# Shaping a nanobody against a chagasin domain protein

A binder at this site has to cover exposed aromatic rings and a proline while accommodating the acidic side chains scattered among them. Burying a ring is usually favorable, but a carboxylate stripped of water needs a polar partner. The target is the proteinase inhibitor I42 chagasin domain-containing protein from Methanomicrobiales. All structures and binding effects here are computed, and none is measured.

Target sequence: MCLLGAGCTSQPTEEGTPTATPTPAETATPAPAAEYVFNETNNNETVTLPAGSEITISLDENPTTGYEWNVTSSAGLEYVNDTYIAPETGLVGAGGVHVWEYTAAEKGAGEFSAIYKRSWEETTGNETTFSMTFTIE

Starting nanobody: QVQLQESGGGLVQPGGSLRLSCAASGSTSRIKEMGWYRQVPGKERELVATISSDGKPSFADSARGRFTISRGNAKNTVYLQMNNLKPEDTAVYYCWSFLLGQNGGSTWGQGTQVTVSS

A model of the two together, with the target as the first chain:
């Protein structure tokens, strides 16, 4: 039983026949769902991720100043939940973190867009903003 | 949706005390935090005190040691006990709640006037 003779002859295979190149359809098998985490450093980014993926977005938020994130659009994403994590010290002026969770539920485009403003003031167009676009495969 | 109703404001002498109350109604299970802000005309609204849904309080420096914040039995009412009041505490006091969920964020009461004057 010579294992050597079998594989050892490094004959170039006549598979210079491009054996049926797998169709792109096999490469279209969706990647497994994954967990993706984003923050302010991802502002204005477009990210490609598989359908079924979990998306977590964490943004600093300091309600002690009256400012809060108004999420103005989330097209293509399925809302799961959100929470606000207050600073542990209880110091006035210390901000916390708002965390949103979504599922990339359907192939296509997804969008998260938010404006950081005081709820009693009108939008001026000069507010701090955050936006991400998702290509859901 | 959450609605907030304040009461308990009024006129008091320096060194006196007032107790403000705020009742929340509507979708109150969404409330993560409640508390009080205040505003002097012409100045920015500022935080006074907060209390989280698990009962943890937080205070601005100007309030620490003089004010206490608590929840009622049903957790949908908050109270601000203000002691040793000073003329600088004169302001409109707003009940505030911070909601989770879609269309969340801050919700405000109509405000109640507190005046500290001799």
């Amino acid at each position: 039983m010579c294992l050597l003779g079998a594989g050892c002859t490094s004959q170039p295979t006549e598979e210079g026949t491009p054996t049926a190149t797998p169709t792109p359809a096999e490469t279209a098998t969706p990647a497994p769902a994954a967990e993706y985490v984003f923050n302010e450093t991802n502002n204005n980014e477009t990210v490609t991720l598989p359908a079924g993926s979990e998306i977590t977005i964490s943004l600093d938020e300091n309600p002690t100043t009256g400012y809060e994130w108004n999420v103005t659009s989330s097209a293509g994403l399925e809302y799961v939940n959100d929470t606000y994590i207050a600073p542990e010290t209880g110091l006035v002026g210390a901000g916390g973190v708002h965390v949103w969770e979504y599922t990339a539920a359907e192939k296509g485009a997804g969008e998260f867009s938010a404006i950081y403003k005081r709820s009693w003031e009108e939008t001026t167009g000069n507010e701090t903003t955050f936006s991400m676009t998702f290509t859901i495969e | 949706q959450v609605q907030l109703q304040e009461s308990g404001g009024g006129l008091v002498q320096p060194g006196g005390s007032l107790r403000l109350s705020c009742a929340a109604s509507g979708s109150t299970s969404r409330i993560k935090e409640m508390g009080w802000y205040r505003q002097v005309p012409g100045k920015e609204r500022e935080l006074v005190a907060t209390i989280s849904s698990d009962g943890k309080p937080s205070f601005a420096d100007s309030a620490r040691g003089r004010f206490t914040i608590s929840r009622g039995n049903a957790k949908n009412t908050v109270y601000l006990q203000m002691n040793n009041l000073k003329p600088e505490d004169t302001a409109v006091y707003y009940c505030w709640s911070f909601l989770l969920g879609q269309n969340g964020g801050s919700t405000w009461g109509q405000g109640t006037q507190v005046t500290v004057s001799s």

Numbering is sequential along each chain and follows no antibody scheme. In the starting model, the binder's CDR3 loop lies against target strands carrying E68, Y79, D82 to Y84, and H98. The framework also takes part: binder Y37 and L47 meet target P63 and T64, while binder E44, R45 and W108 engage the target loop from R118 to W120. This design is the running best until a candidate outranks it.

## L100M and Q102D

Together, L100M and Q102D rank far worse than the running best. Binder L100 originally rests against target D82 and T83, and Q102 against target Y79, but the candidate has no reliable placement. The more flexible methionine, the shorter, charged aspartate, or both could be responsible.

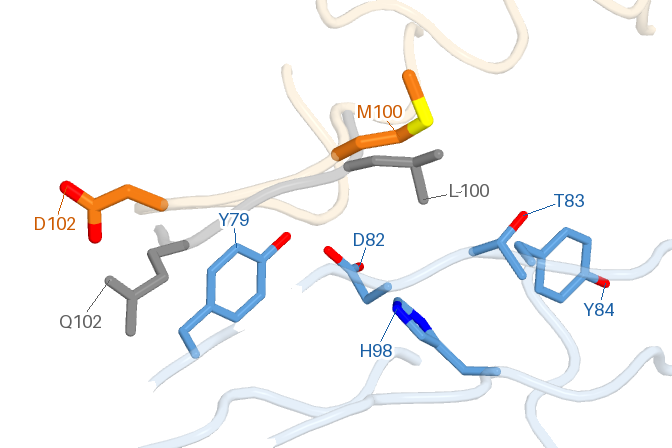
L100M and Q102D, overlaid on the earlier pose near target Y79, D82 and T83, with old side chains gray, new ones orange and target residues blue. In every panel, a dashed line is a polar contact in that particular model; the text follows the consensus of the predictions, so the two can differ.

## G105N

G105N is predicted to be deleterious. This CDR3 glycine only grazes target E68, and with asparagine the binding mode becomes uncertain. Glycine may matter here for its small size or backbone freedom.

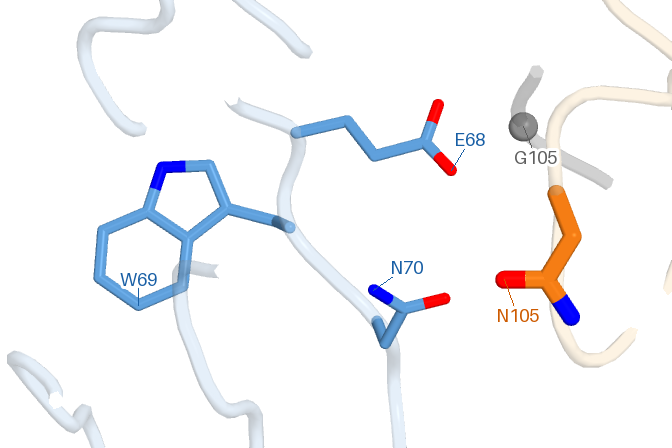
G105N beside target E68, W69 and N70.

## S106A

With S106A, predicted affinity is much lower. The CDR3 serine hydrogen-bonds to target E68 through both backbone and side chain. Alanine removes the hydroxyl and leaves no dependable pose, suggesting that this polar pairing helps anchor the loop.

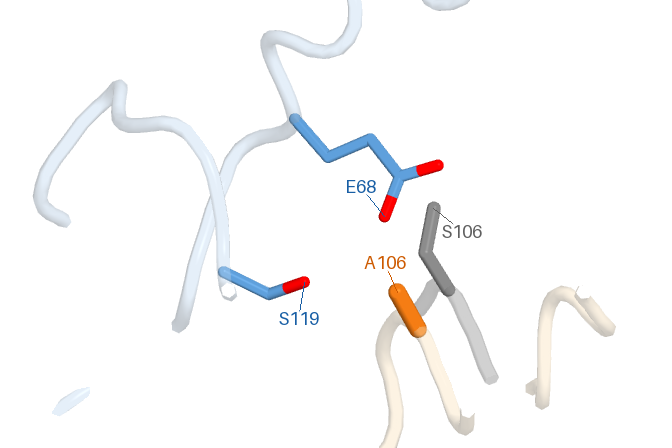
S106A near target E68 and S119.

## G105K

The predicted effect of G105K is negative. Lysine could in principle turn glycine's faint contact with target E68 into a salt bridge, but no convincing complex emerges. Complementary charge appears insufficient.

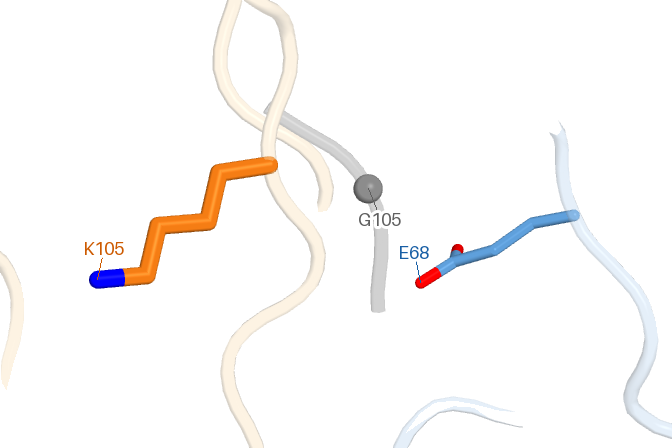
G105K beside target E68.

## G105Y

G105Y ranks far worse. A large ring replaces the glycine that skims target E68, and the binder's position is no longer well defined. The loop may have too little room for it.

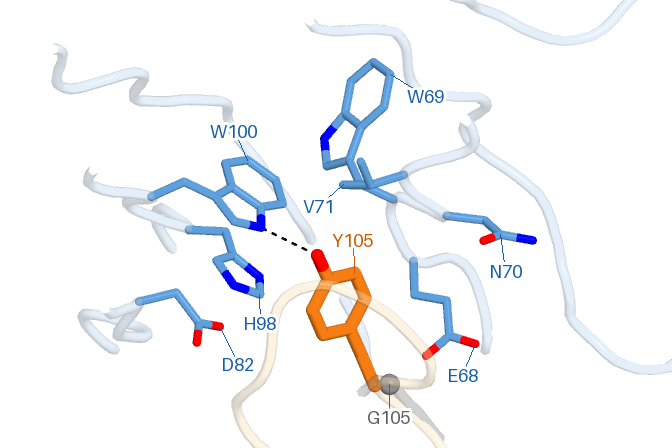
G105Y with target residues including E68, W69 and H98.

## S58N and G101A

Combining S58N with G101A is predicted to be severely damaging. Binder S58, in CDR2, has no lasting target contact, whereas the G101 backbone hydrogen-bonds to target D82. The candidate cannot be placed reliably. An added methyl could disturb that backbone geometry, though the two changes are not separated.

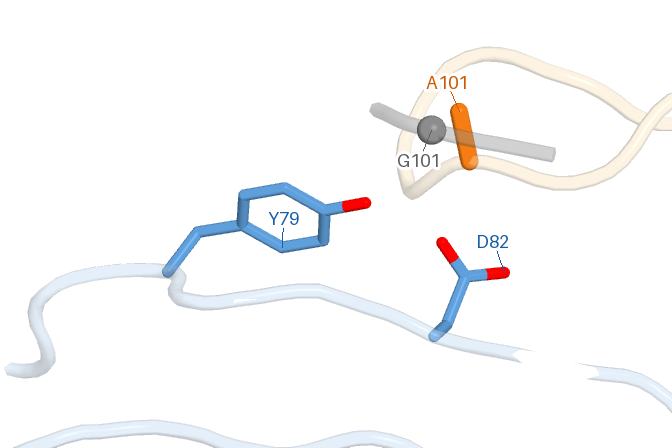
G101A near target Y79 and D82.

## L100F

L100F sharply lowers predicted affinity. Leucine's fit against target D82 and T83 gives way to an uncertain pose. Since phenylalanine is also hydrophobic, size or shape is the likelier problem.

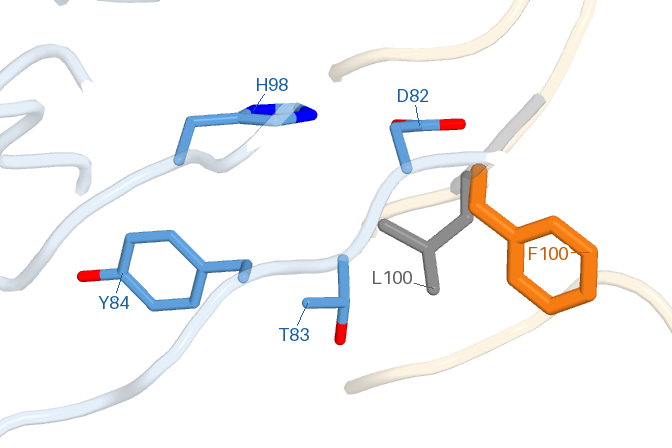
L100F overlaid on the earlier pose, near target D82, T83, Y84 and H98.

## S106I

S106I ranks worse, though the loss is smaller than with alanine. Isoleucine likewise lacks the hydroxyl that binds target E68, and again no clear binding mode results. Its extra nonpolar surface might partly compensate, but no modelled contact establishes that.

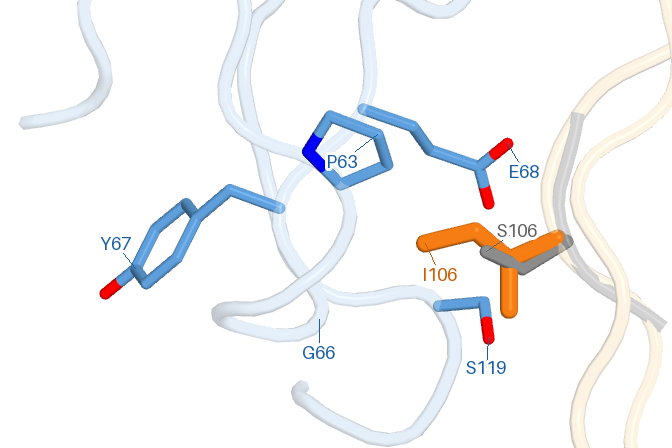
S106I among target P63, G66, Y67, E68 and S119.

## F59S and F98R

The pair F59S and F98R is predicted to be deleterious. Binder F59, in CDR2, only brushes target V92, while F98 in CDR3 lies against target Y84 and H98. The changed binder has no trustworthy pose. Lost aromatic packing is a plausible cause, but F59S may contribute.

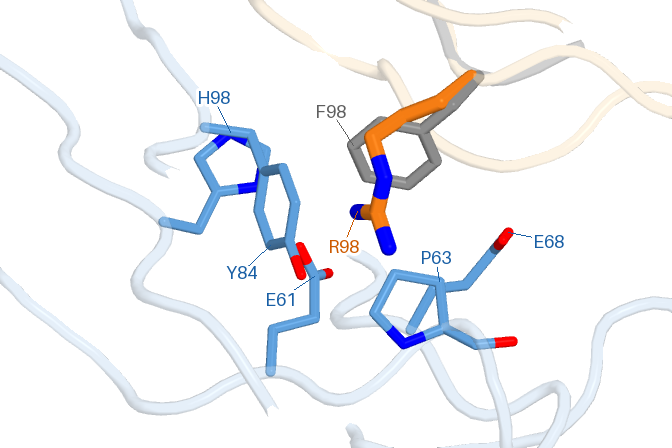
F98R overlaid on the earlier pose, near target E61, P63, E68, Y84 and H98.

## K32M and F98V

Predicted affinity is lower with K32M and F98V, and the placement is uncertain. Binder K32, in CDR1, has only glancing contact with target T83 and Y84. Valine is probably too short to span target Y84 and H98 as phenylalanine does, although neither change is isolated.

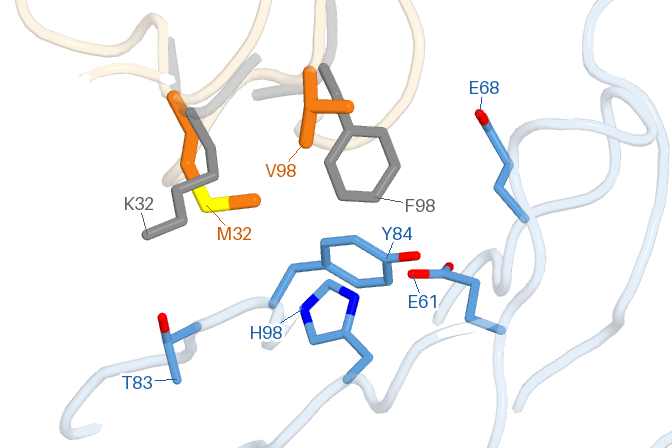
F98V and K32M overlaid on the earlier pose, near target T83, Y84 and H98.

## G105H

G105H has a strongly negative predicted effect. Glycine's marginal contact with target E68 is replaced by an ill-defined complex. Both histidine and tyrosine fare worse than asparagine or lysine, suggesting that rigid bulk is especially hard to accommodate.

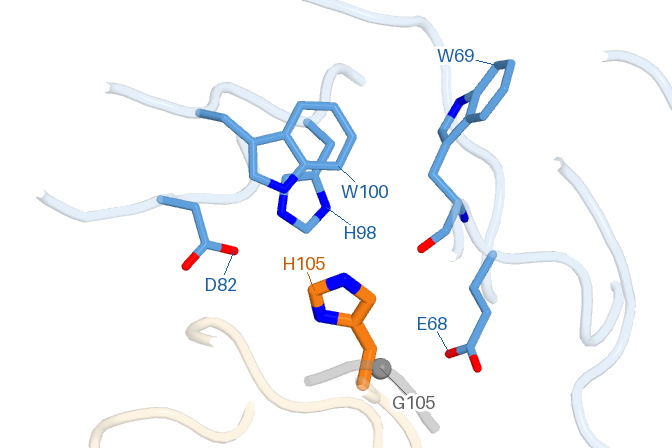
G105H near target E68, W69, D82, H98 and W100.

## G101Y

The G101Y candidate ranks far worse and has no settled pose. Glycine may let the binder backbone approach target D82 closely enough to hydrogen-bond, an approach that a side chain would hinder. That reading also fits the candidate containing G101A.

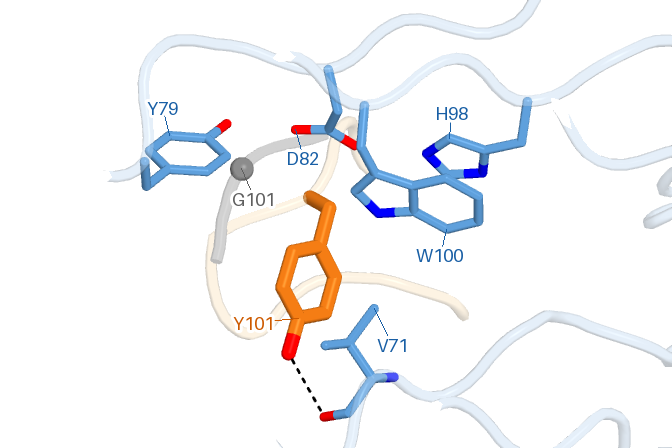
G101Y among target V71, Y79, D82, H98 and W100.

## F98W

F98W is predicted to be beneficial, and this candidate becomes the running best. Tryptophan keeps the contacts with target Y84 and H98 and extends to E61 and P63. Binder Y37 also gains packing against target G66. The broader ring seems to fill this patch more completely, consistent with the losses when arginine or valine occupies the position.

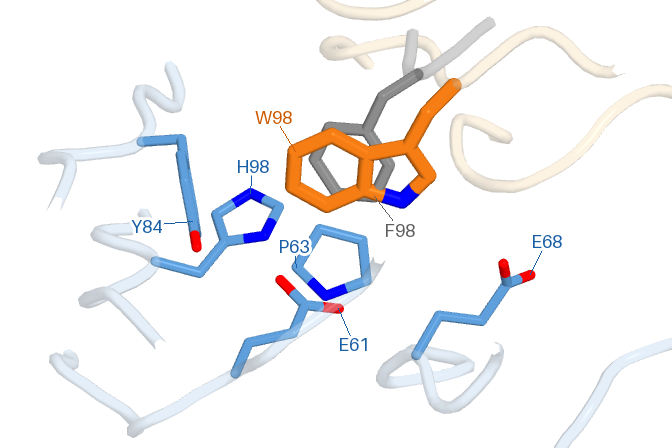
F98W with target E61, P63, E68, Y84 and H98.

## K32Y and Q102E

Adding K32Y and Q102E raises predicted affinity, so both join F98W in the running best. In the F98W design, binder K32 has no persistent contact, whereas tyrosine now lies against target Y84. Binder E102 rests on target Y79 just as glutamine does. The new aromatic contact is an appealing explanation, but the gain can be assigned only to the pair.

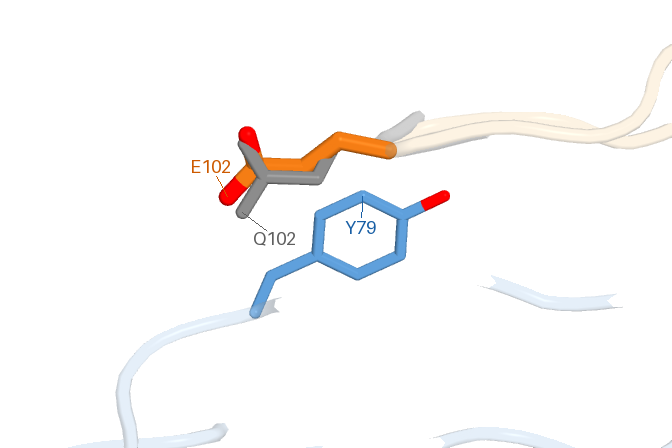
Q102E beside target Y79.

## G105R

G105R ranks worse than the new running best. Like glycine, arginine only grazes target E68, but contacts shift elsewhere. Binder R30 gains a salt bridge to target D82, and binder Y37 and E102 gain hydrogen bonds to the target's T64 backbone and S73, respectively. Meanwhile, binder L47 loses its packing against target T64, as does L100 against target D82. The added polar contacts apparently do not repay the disturbed fit.

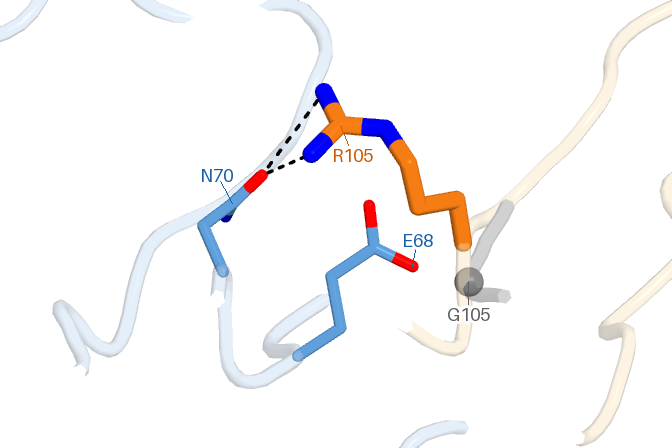
G105R near target E68 and N70.

## D54L

D54L is predicted to be highly damaging. Neither aspartate nor leucine at this CDR2 position holds a steady target contact, so the contacts do not explain the result. An effect on the binder's own loop conformation is possible.

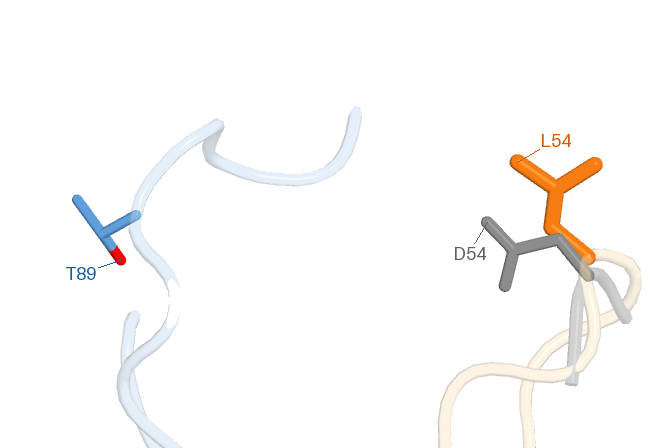
D54L with target T89.

## K56V and G105R

K56V with G105R gives lower predicted affinity than the running best. Binder position 56, in CDR2, has no stable target contact before or after, and position 105 still only skims target E68. Binder R30 forms a salt bridge with target D82, while binder W98 and E102 hydrogen-bond to target E68 and S73, respectively. Binder L100 again loses its packing against target D82, which may be a cost shared by both G105R candidates.

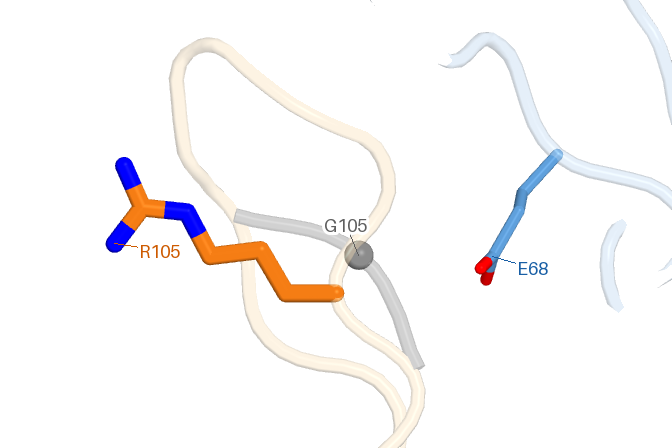
G105R beside target E68.

## The design carrying K32Y, F98W and Q102E

The best design overall keeps K32Y, F98W and Q102E. It ranks far better than the start, although its interface is predicted with only moderate confidence.

Final sequence: QVQLQESGGGLVQPGGSLRLSCAASGSTSRIYEMGWYRQVPGKERELVATISSDGKPSFADSARGRFTISRGNAKNTVYLQMNNLKPEDTAVYYCWSWLLGENGGSTWGQGTQVTVSS

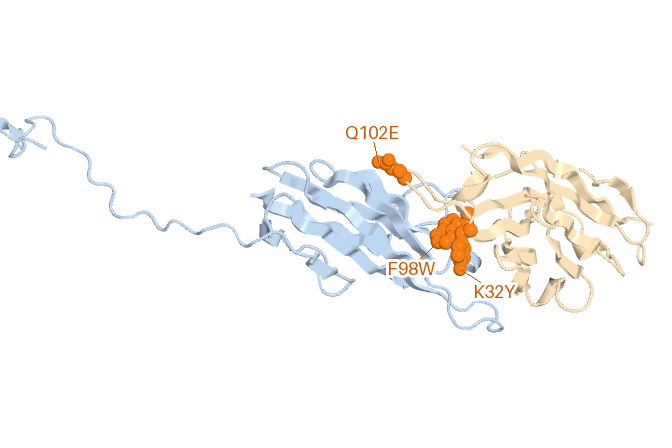
The whole final complex, with the target pale blue, the binder pale orange and the side chains changed by K32Y, F98W and Q102E as orange spheres.

## What this target wants from a binder

The predictions favor a broad aromatic at binder position 98, where tryptophan spans target E61, P63, Y84 and H98. They also favor binder Y32 and E102 as a pair, against target Y84 and Y79. Elsewhere in CDR3 they prefer the starting residues: leucine at 100 against target D82 and T83, glycine at 101 for the backbone bond to target D82, glycine at 105, and serine at 106 to partner target E68.

The framework carries much of the remaining modelled interface, though no candidate changes it. Binder Y37 and L47, joined by W96 from CDR3, cover target P63 to G66. Binder R45 and W108 lie against target W120, and binder E44 pairs with target R118 despite the nearby like charge of target E121.

On the binder, the predictions argue against adding side chains at 101 or 105, especially rings, placing phenylalanine at 100, removing the hydroxyl at 106, or replacing D54 with leucine. Despite the target's acidic surface, no candidate that introduces lysine or arginine improves predicted affinity, so close fit appears to count for more than added positive charge.